Designing a minibinder against an actinomycete polyketide cyclase

The target is a polyketide cyclase from Actinomycetes, possibly a single domain of a larger protein. Its binding site consists of beta strands and their adjoining loops, and the binder is a 73-residue miniprotein. Every structure and every change in binding described here comes from computational prediction, with nothing measured in the lab.

Target sequence: MVIRCERHPAASVRFAERHATSGTSPQLLFIVRASAPGLDARLEDVTNFVTGRELARFLDGLDFRGWEGTRHWVNSDRDLRIGAVYEPGGHLRLTWTLRPWRHSVQGDWTATVSTWMEAGAAKDKLAARLHQFLTADGFPVDYHETYDAFS

Starting binder sequence: MTIEHKGDYLIIRLEQSPERKAIIREDEDGNLVSVQPTPDASVVFNPPIPRSVETKKEYKDGKHITEYIIKQP

The two are predicted to dock like this:
């Protein structure tokens, strides 16, 4: 799936190449590719043993009427981060930060790309698309979300 | 600019031309700290890429290309 910036359509973030590890406790793996004029950064083997429901919940929690400061989300391995800033005119700016999780010894670069969208229906559609991408074919099972939801 | 992991190497290709000049920041020792191709996109290196890192330089199609070849530990 591709998220294109509404302000600068050459800026985009792509989620793709979704697959699972083999074994008794499979993990969902995918790539994230951040692109802008003069920048192309690719992050491989992005894992999230937490379902897209948490990411979708983060996006759903962004009030279309606005908020102050930056709202943050980070995946389990901390190699993908999202910062959300509300801007005048009913828009939000998502700043996508990619850093290889090969753990500080391998993470000697950090790339950022910003994408703009309308804060209402466009943001809700993004949340739904990401949820679908991360949970398609019923994978993976998120034991942490289940416990958190009923605790 | 492209950033790619290939085996034990980090490969960074930086393209510069008169039409597209990225903002490049270096520290006091000439190590590469960051590249900002546009206001909405940037890359930061921490630690900075040492100026002693193997580079390949090329001029092609009106563009100056610097390829940094960095062995990962």
């Amino acid at each position: 799936m591709v998220i294109r910036c509404e302000r600068h359509p050459a800026a985009s973030v792509r989620f793709a190449e979704r697959h699972a590890t083999s074994g008794t406790s499979p993990q969902l793996l995918f790539i994230v590719r951040a692109s802008a004029p003069g920048l192309d950064a690719r992050l491989e083997d992005v894992t999230n043993f937490v379902t897209g429901r948490e990411l979708a919940r983060f996006l759903d929690g962004l009030d279309f009427r606005g908020w102050e400061g930056t709202r943050h989300w980070v995946n389990s391995d901390r190699d993908l981060r999202i910062g959300a800033v509300y801007e005048p005119g009913g828009h939000l700016r998502l700043t996508w930060t990619l850093r290889p999780w090969r753990h500080s010894v391998q993470g000697d670069w950090t790339a950022t790309v910003s994408t703009w969208m309308e804060a209402g229906a466009a943001k809700d559609k993004l949340a739904a698309r990401l949820h679908q991408f991360l949970t398609a074919d019923g994978f993976p099972v998120d034991y942490h979300e289940t416990y958190d939801a009923f605790s | 600019m492209t950033i790619e992991h290939k085996g034990d190497y980090l490969i960074i290709r930086l393209e510069q031309s008169p039409e597209r000049k990225a903002i490049i920041r270096e520290d006091e020792d000439g190590n590469l700290v960051s590249v900002q191709p546009t206001p909405d996109a940037s890359v930061v290196f921490n630690p900075p890429i040492p100026r002693s890192v193997e580079t390949k330089k090329e001029y092609k199609d009106g563009k100056h290309i610097t390829e940094y070849i960095i062995k990962q530990p």

In the starting model, the binder's fifth strand lies alongside the target like an extra strand of its sheet. Binder S42, V44 and N46 make backbone hydrogen bonds with target T112, T110 and D108, while binder V43 packs against target L39 and A111, and binder F45 against target W109. The binder's first strand pairs with target G38 and D40. Each candidate is made from the best design so far, the incumbent, and mutations always refer to the binder.

Against the target, M1Y/V44I is predicted to perform far worse than the incumbent. Binder M1 and V44 both supplied backbone hydrogen bonds, to target G38 and D40 and to T110 respectively. The candidate has no reliable modelled placement, so it is unclear whether the ring or the extra methylene is at fault.

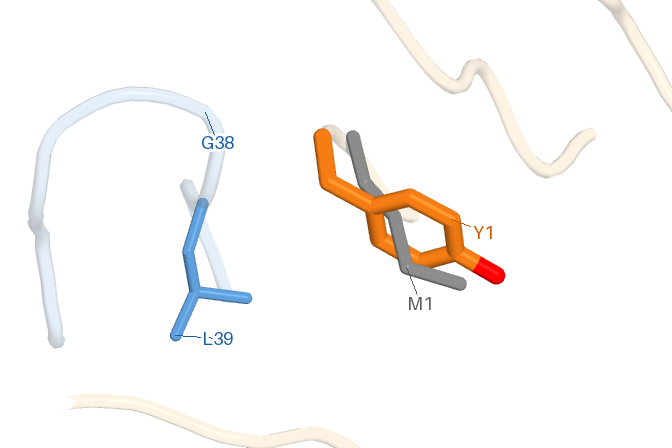
M1Y near target G38 and L39, with the old side chain in gray, the new one in orange and target residues in blue. The close-ups each come from a single predicted structure, whose polar contacts are dashed; a bond that most other predictions lack is treated as absent in the text.

Predicted engagement of the target drops sharply with I3F/F45K. Binder I3 and F45 both rested on target W109, and I3 also paired with the backbone of target D40. No trustworthy arrangement emerges. Putting a charge beside the tryptophan is a plausible cause, though the bulkier F3 could also interfere.

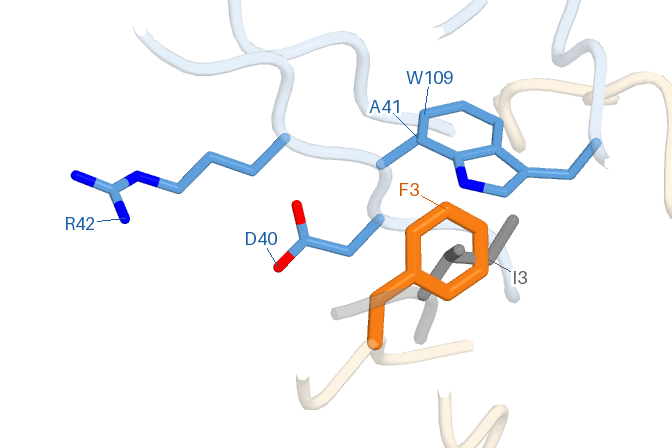
I3F, laid onto the earlier design's pose, with target D40, A41, R42 and W109.

The modelled interaction gains strength with A22Y. The alanine, in a binder loop, had no lasting contact. Tyrosine packs on target G38 and hydrogen bonds to its backbone, and binder M1 now touches target L39. Glycine leaves its backbone exposed, which probably suits a flat ring with a polar tip. This candidate becomes the incumbent.

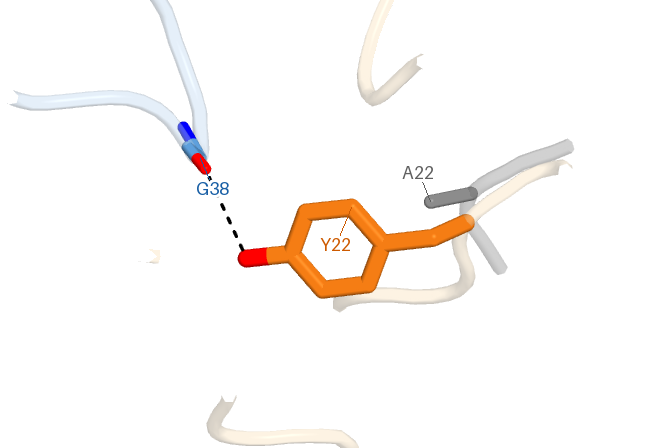
A22Y beside target G38.

With V44Q/Q72K, the binder is expected to underperform the incumbent. Binder position 44 keeps its backbone bond to target T110, while position 72 goes from grazing target Q106 to grazing S104, V105 and G107. Such small shifts do not explain the loss.

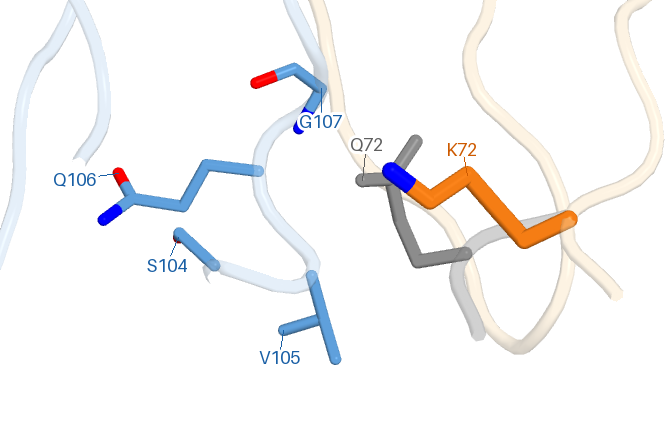
Q72K with target S104, V105, Q106 and G107.

G30D/V44E is predicted to perform on par with the incumbent, which stays. Binder position 30 remains off the interface, and E44 preserves the backbone bond to target T110, suggesting that valine is not essential there. Elsewhere, binder P47 and Q72 gain packing on target D108 and V105, while binder H5 and D40 lose hydrogen bonds to target W109 and H8.

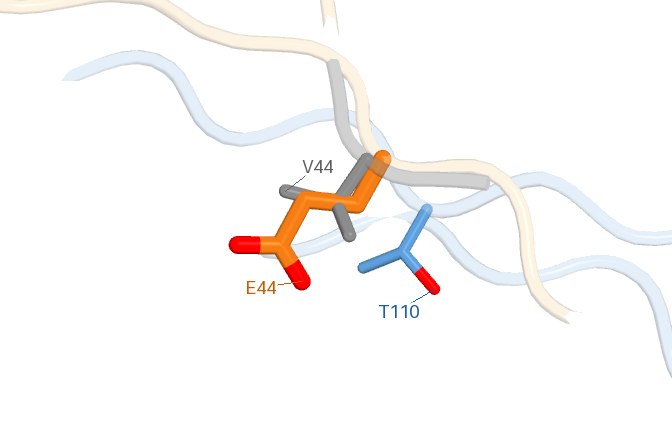
V44E beside target T110.

Computed engagement wanes with I24V. Neither side chain at this position in the binder's third strand holds a contact with the target. The missing methylene might affect the binder's own packing, but the interface offers no explanation.

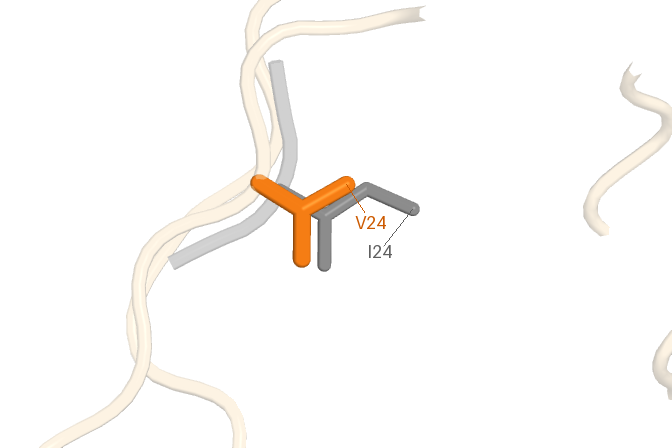
I24V, with no target residue close enough to be drawn.

The interaction made by F45N/P73H loses much of its predicted strength. Binder P73 had no regular contact, whereas F45 lay against target W109. The candidate cannot be placed with confidence. Asparagine, like lysine before it, lacks a broad nonpolar face for the tryptophan, making position 45 the likelier culprit.

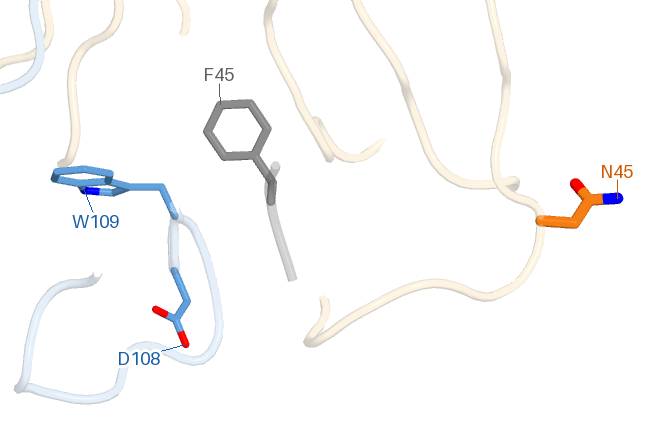
F45N, laid onto the earlier design's pose, with target D108 and W109.

The V43Y/N46R binder is expected to underperform the incumbent by a wide margin. Binder V43 sat against target L39 and A111, and N46 paired with the backbone of target D108. The new binding geometry is uncertain. Tyrosine may be too large for the valine's space, but arginine's effect cannot be separated out.

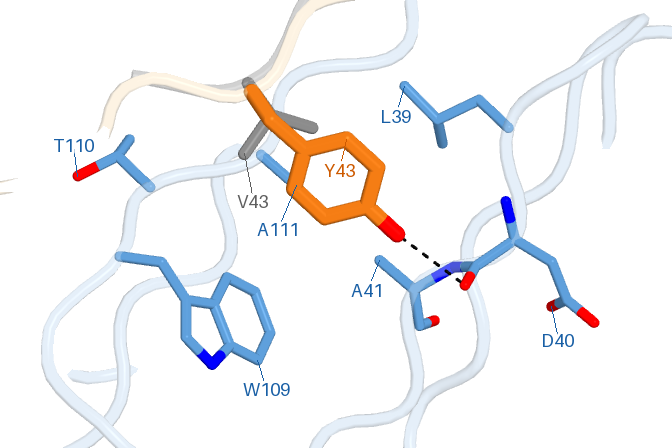
V43Y among target L39, A41, W109 and A111.

Against the target, S42N performs about as well as the incumbent in the prediction. Binder position 42 keeps its backbone pairing with target T112 and adds another hydrogen bond to that residue. The addition brings no evident benefit, perhaps because it only replaces a bond to water, and the mutation is not kept.

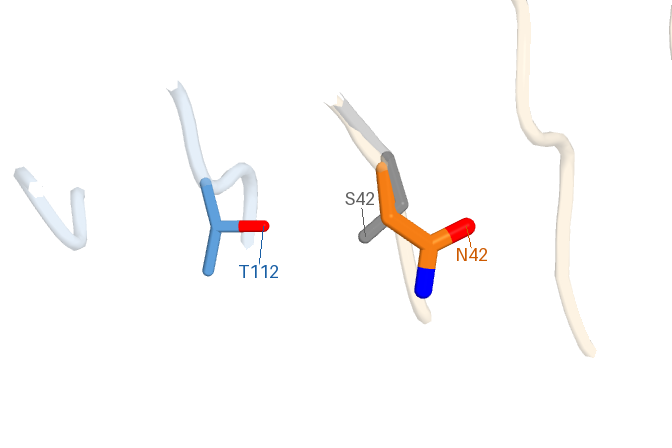
S42N beside target T112.

Modelled engagement weakens with R20E/Q72K. Binder R20 lay across target P37 and G38, and the shorter glutamate loses that contact. Position 72 brushes target G107 instead of Q106. Binder H5 and Y22 also lose their hydrogen bonds to target W109 and G38. A looser hold around G38 could contribute, although Q72K has already appeared in a weaker candidate.

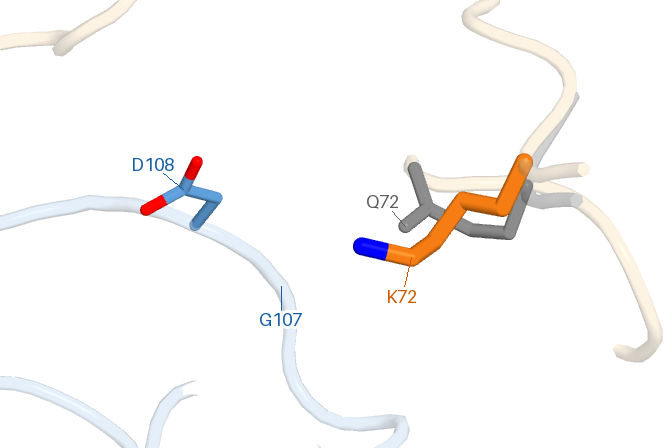
Q72K with target G107 and D108, the old binder laid onto the new pose.

With P37L/V44E, the predicted interaction loses strength against the incumbent. Binder L37 extends the proline's contact with target G38 to include L39, and E44 still pairs with target T110. However, binder M1 leaves target L39, and the hydrogen bonds from binder H5 and Y22 disappear. The new packing may not cover those losses.

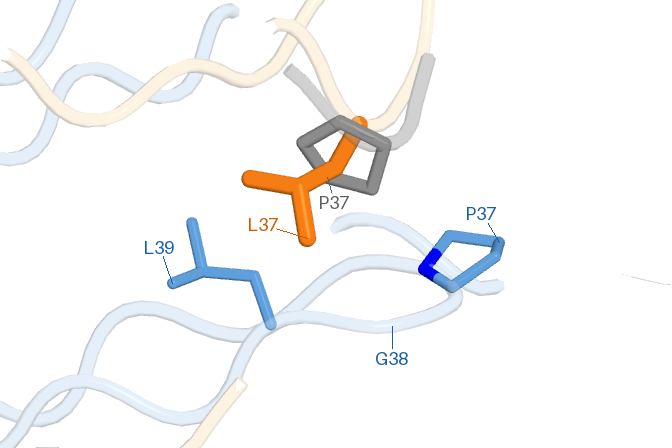
P37L with target P37, G38 and L39.

The I3V/E4K binder is computed to underperform the incumbent. Binder V3 still touches target W109, but lacks the isoleucine's packing on target A41 and its backbone bond with target D40. Position 4 stays out of contact. A shorter side chain may fill this spot less well, though the charge reversal next door could matter too.

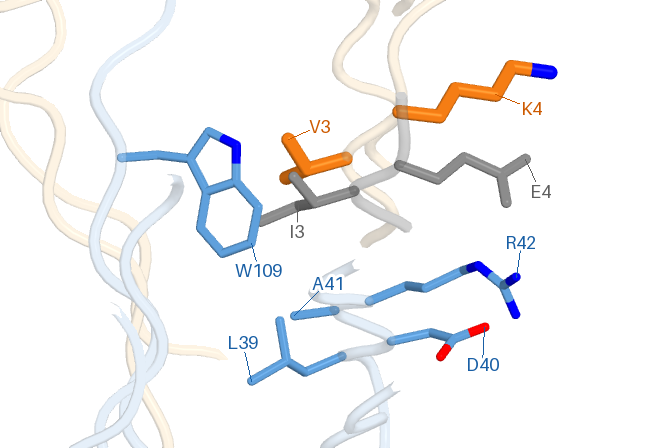
I3V and E4K with target L39, D40, A41 and W109.

Against the target, P37F/P39K is predicted to perform better than the incumbent. Binder F37 packs on target G38 and L39, K39 makes no more contact than the proline did, and binder D40 gains packing on target S114. The improvement comes despite losing binder M1's contact with target L39, I3's backbone bond to target D40 and Y22's hydrogen bond to target G38.

Leucine reached the same target residues in a weaker candidate, so touching L39 is not enough. The broader ring may fit better, or removing the proline at 39 may let the binder's loop settle. Both mutations carry forward in the new incumbent.

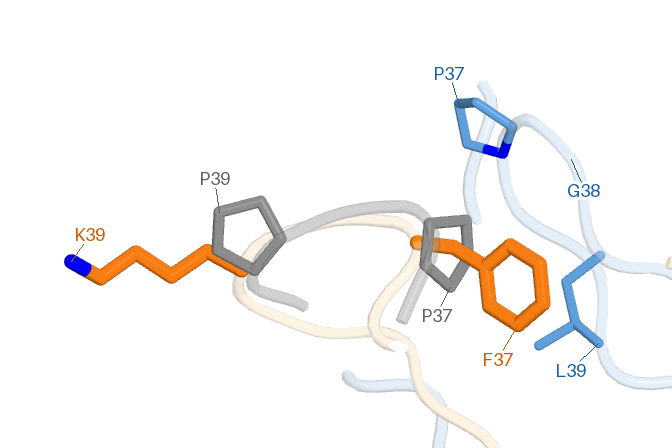
P37F and P39K with target P37, G38 and L39.

Predicted engagement is essentially unchanged with H5D/N46T. Binder H5 by now only skims target W109, and aspartate skims target H103 instead. T46 maintains the backbone bond with target D108, a bond that needs no particular side chain. The incumbent stays.

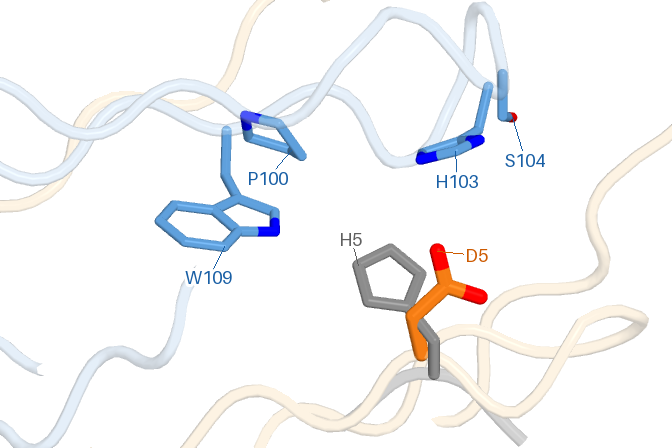
H5D with target P100, H103, S104 and W109.

The modelled interaction is far weaker with H5S/F45R. Binder H5's contact with target W109 was marginal, while F45 packed against it, and the candidate has no dependable position on the target. Every replacement of F45 tried has ended this way. Each came with another mutation, but together they suggest that W109 needs a nonpolar partner here.

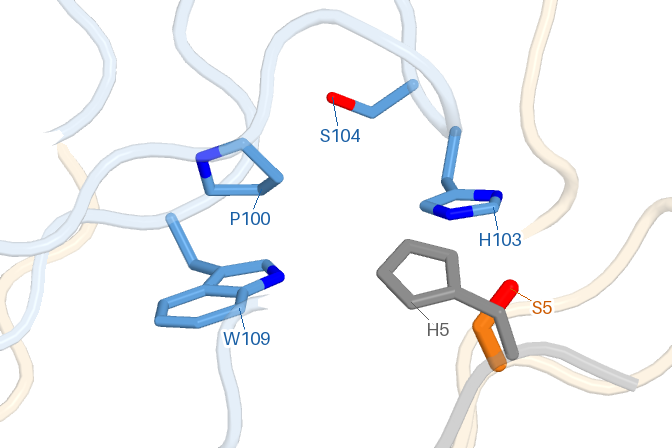
H5S, laid onto the earlier design's pose, with target H103, S104 and W109.

With T38A/N46T, the binder is expected to fall short of the incumbent. Alanine gives up binder T38's packing on target P37, while T46 again pairs with target D108. Since N46T was tolerated alongside H5D, the lost contact with the proline ring is the more likely cause.

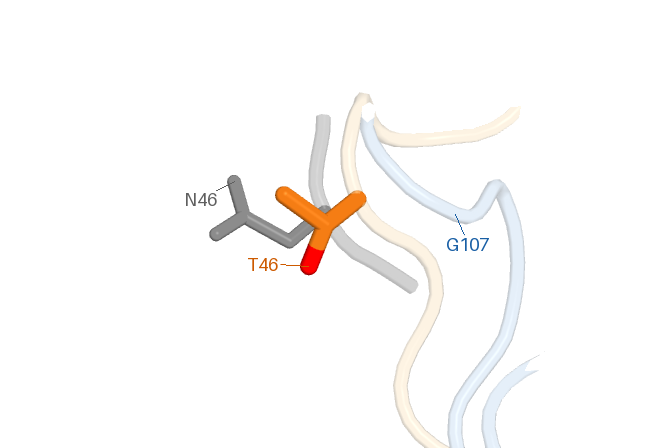
N46T near target G107.

H5E/Q72K is predicted to perform worse than the incumbent. Binder E5 trades a faint touch on target W109 for packing and a hydrogen bond with target H103. Meanwhile, position 72 gives up packing on target S104 and only grazes H103. Every candidate carrying Q72K has been weaker, which casts suspicion on the lysine without isolating it.

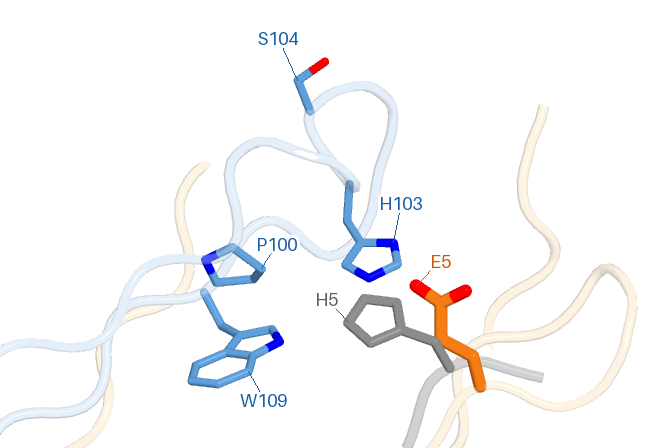
H5E with target P100, H103, S104 and W109.

Computed engagement intensifies with I12V/D40S. Binder position 12 is off the interface before and after. S40 keeps the backbone bond to target S114 but sheds the aspartate's packing on target S114 and W116. Binder H5 gains a hydrogen bond to target E44 and packs on target Q106. Removing a charge beside the tryptophan may help, or V12 may subtly adjust the binder's fold. Both mutations are kept.

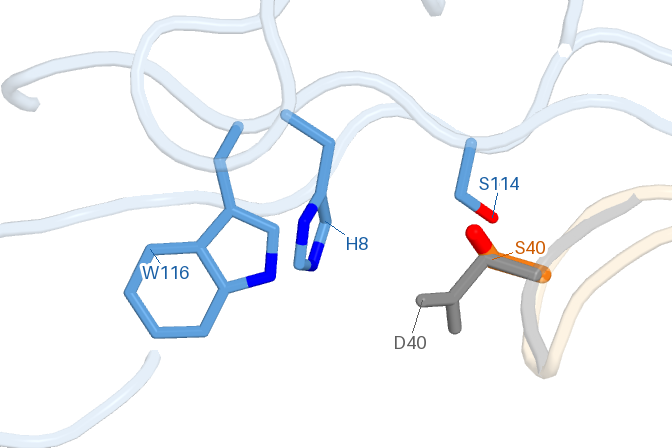
D40S with target H8, S114 and W116.

The best design overall is therefore A22Y/P37F/P39K/I12V/D40S. It has a confidently modelled interface and is predicted to bind far better than the starting design.

Final binder sequence: MTIEHKGDYLIVRLEQSPERKYIIREDEDGNLVSVQFTKSASVVFNPPIPRSVETKKEYKDGKHITEYIIKQP

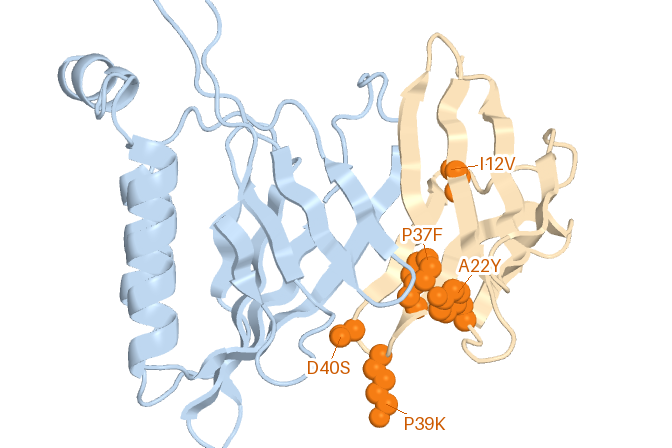
The final complex, with the target in pale blue, the binder in pale orange and side chains that differ from the start as orange spheres.

The predictions favor a binder that extends the target's sheet, with binder positions 40, 42, 44 and 46 pairing with the backbone of target S114, T112, T110 and D108, and binder M1 with target G38 and D40. Side chains along the fifth strand's paired positions have some latitude: N42, E44 and T46 all appear in candidates that hold level, and serine at 40 belongs to the best design.

Nonpolar packing looks less forgiving. The models favor phenylalanine at binder 45 and isoleucine at 3 against target W109, and a compact valine at binder 43 against target L39 and A111. Around target P37, G38 and L39, they favor aromatic rings at binder 22 and 37, with T38 and R20 retained. Only the tyrosine at 22 shows its benefit in isolation. In the best design, binder H5 and Q72 add hydrogen bonds to target E44 and the backbone of V105.

The changes to avoid, on the same predicted and mostly paired evidence, are polar or charged residues at binder 45, a large ring at 43, lysine at 72, and shorter side chains at 3 or 38. Binder I24 is also worth keeping, even though it makes no lasting contact with the target.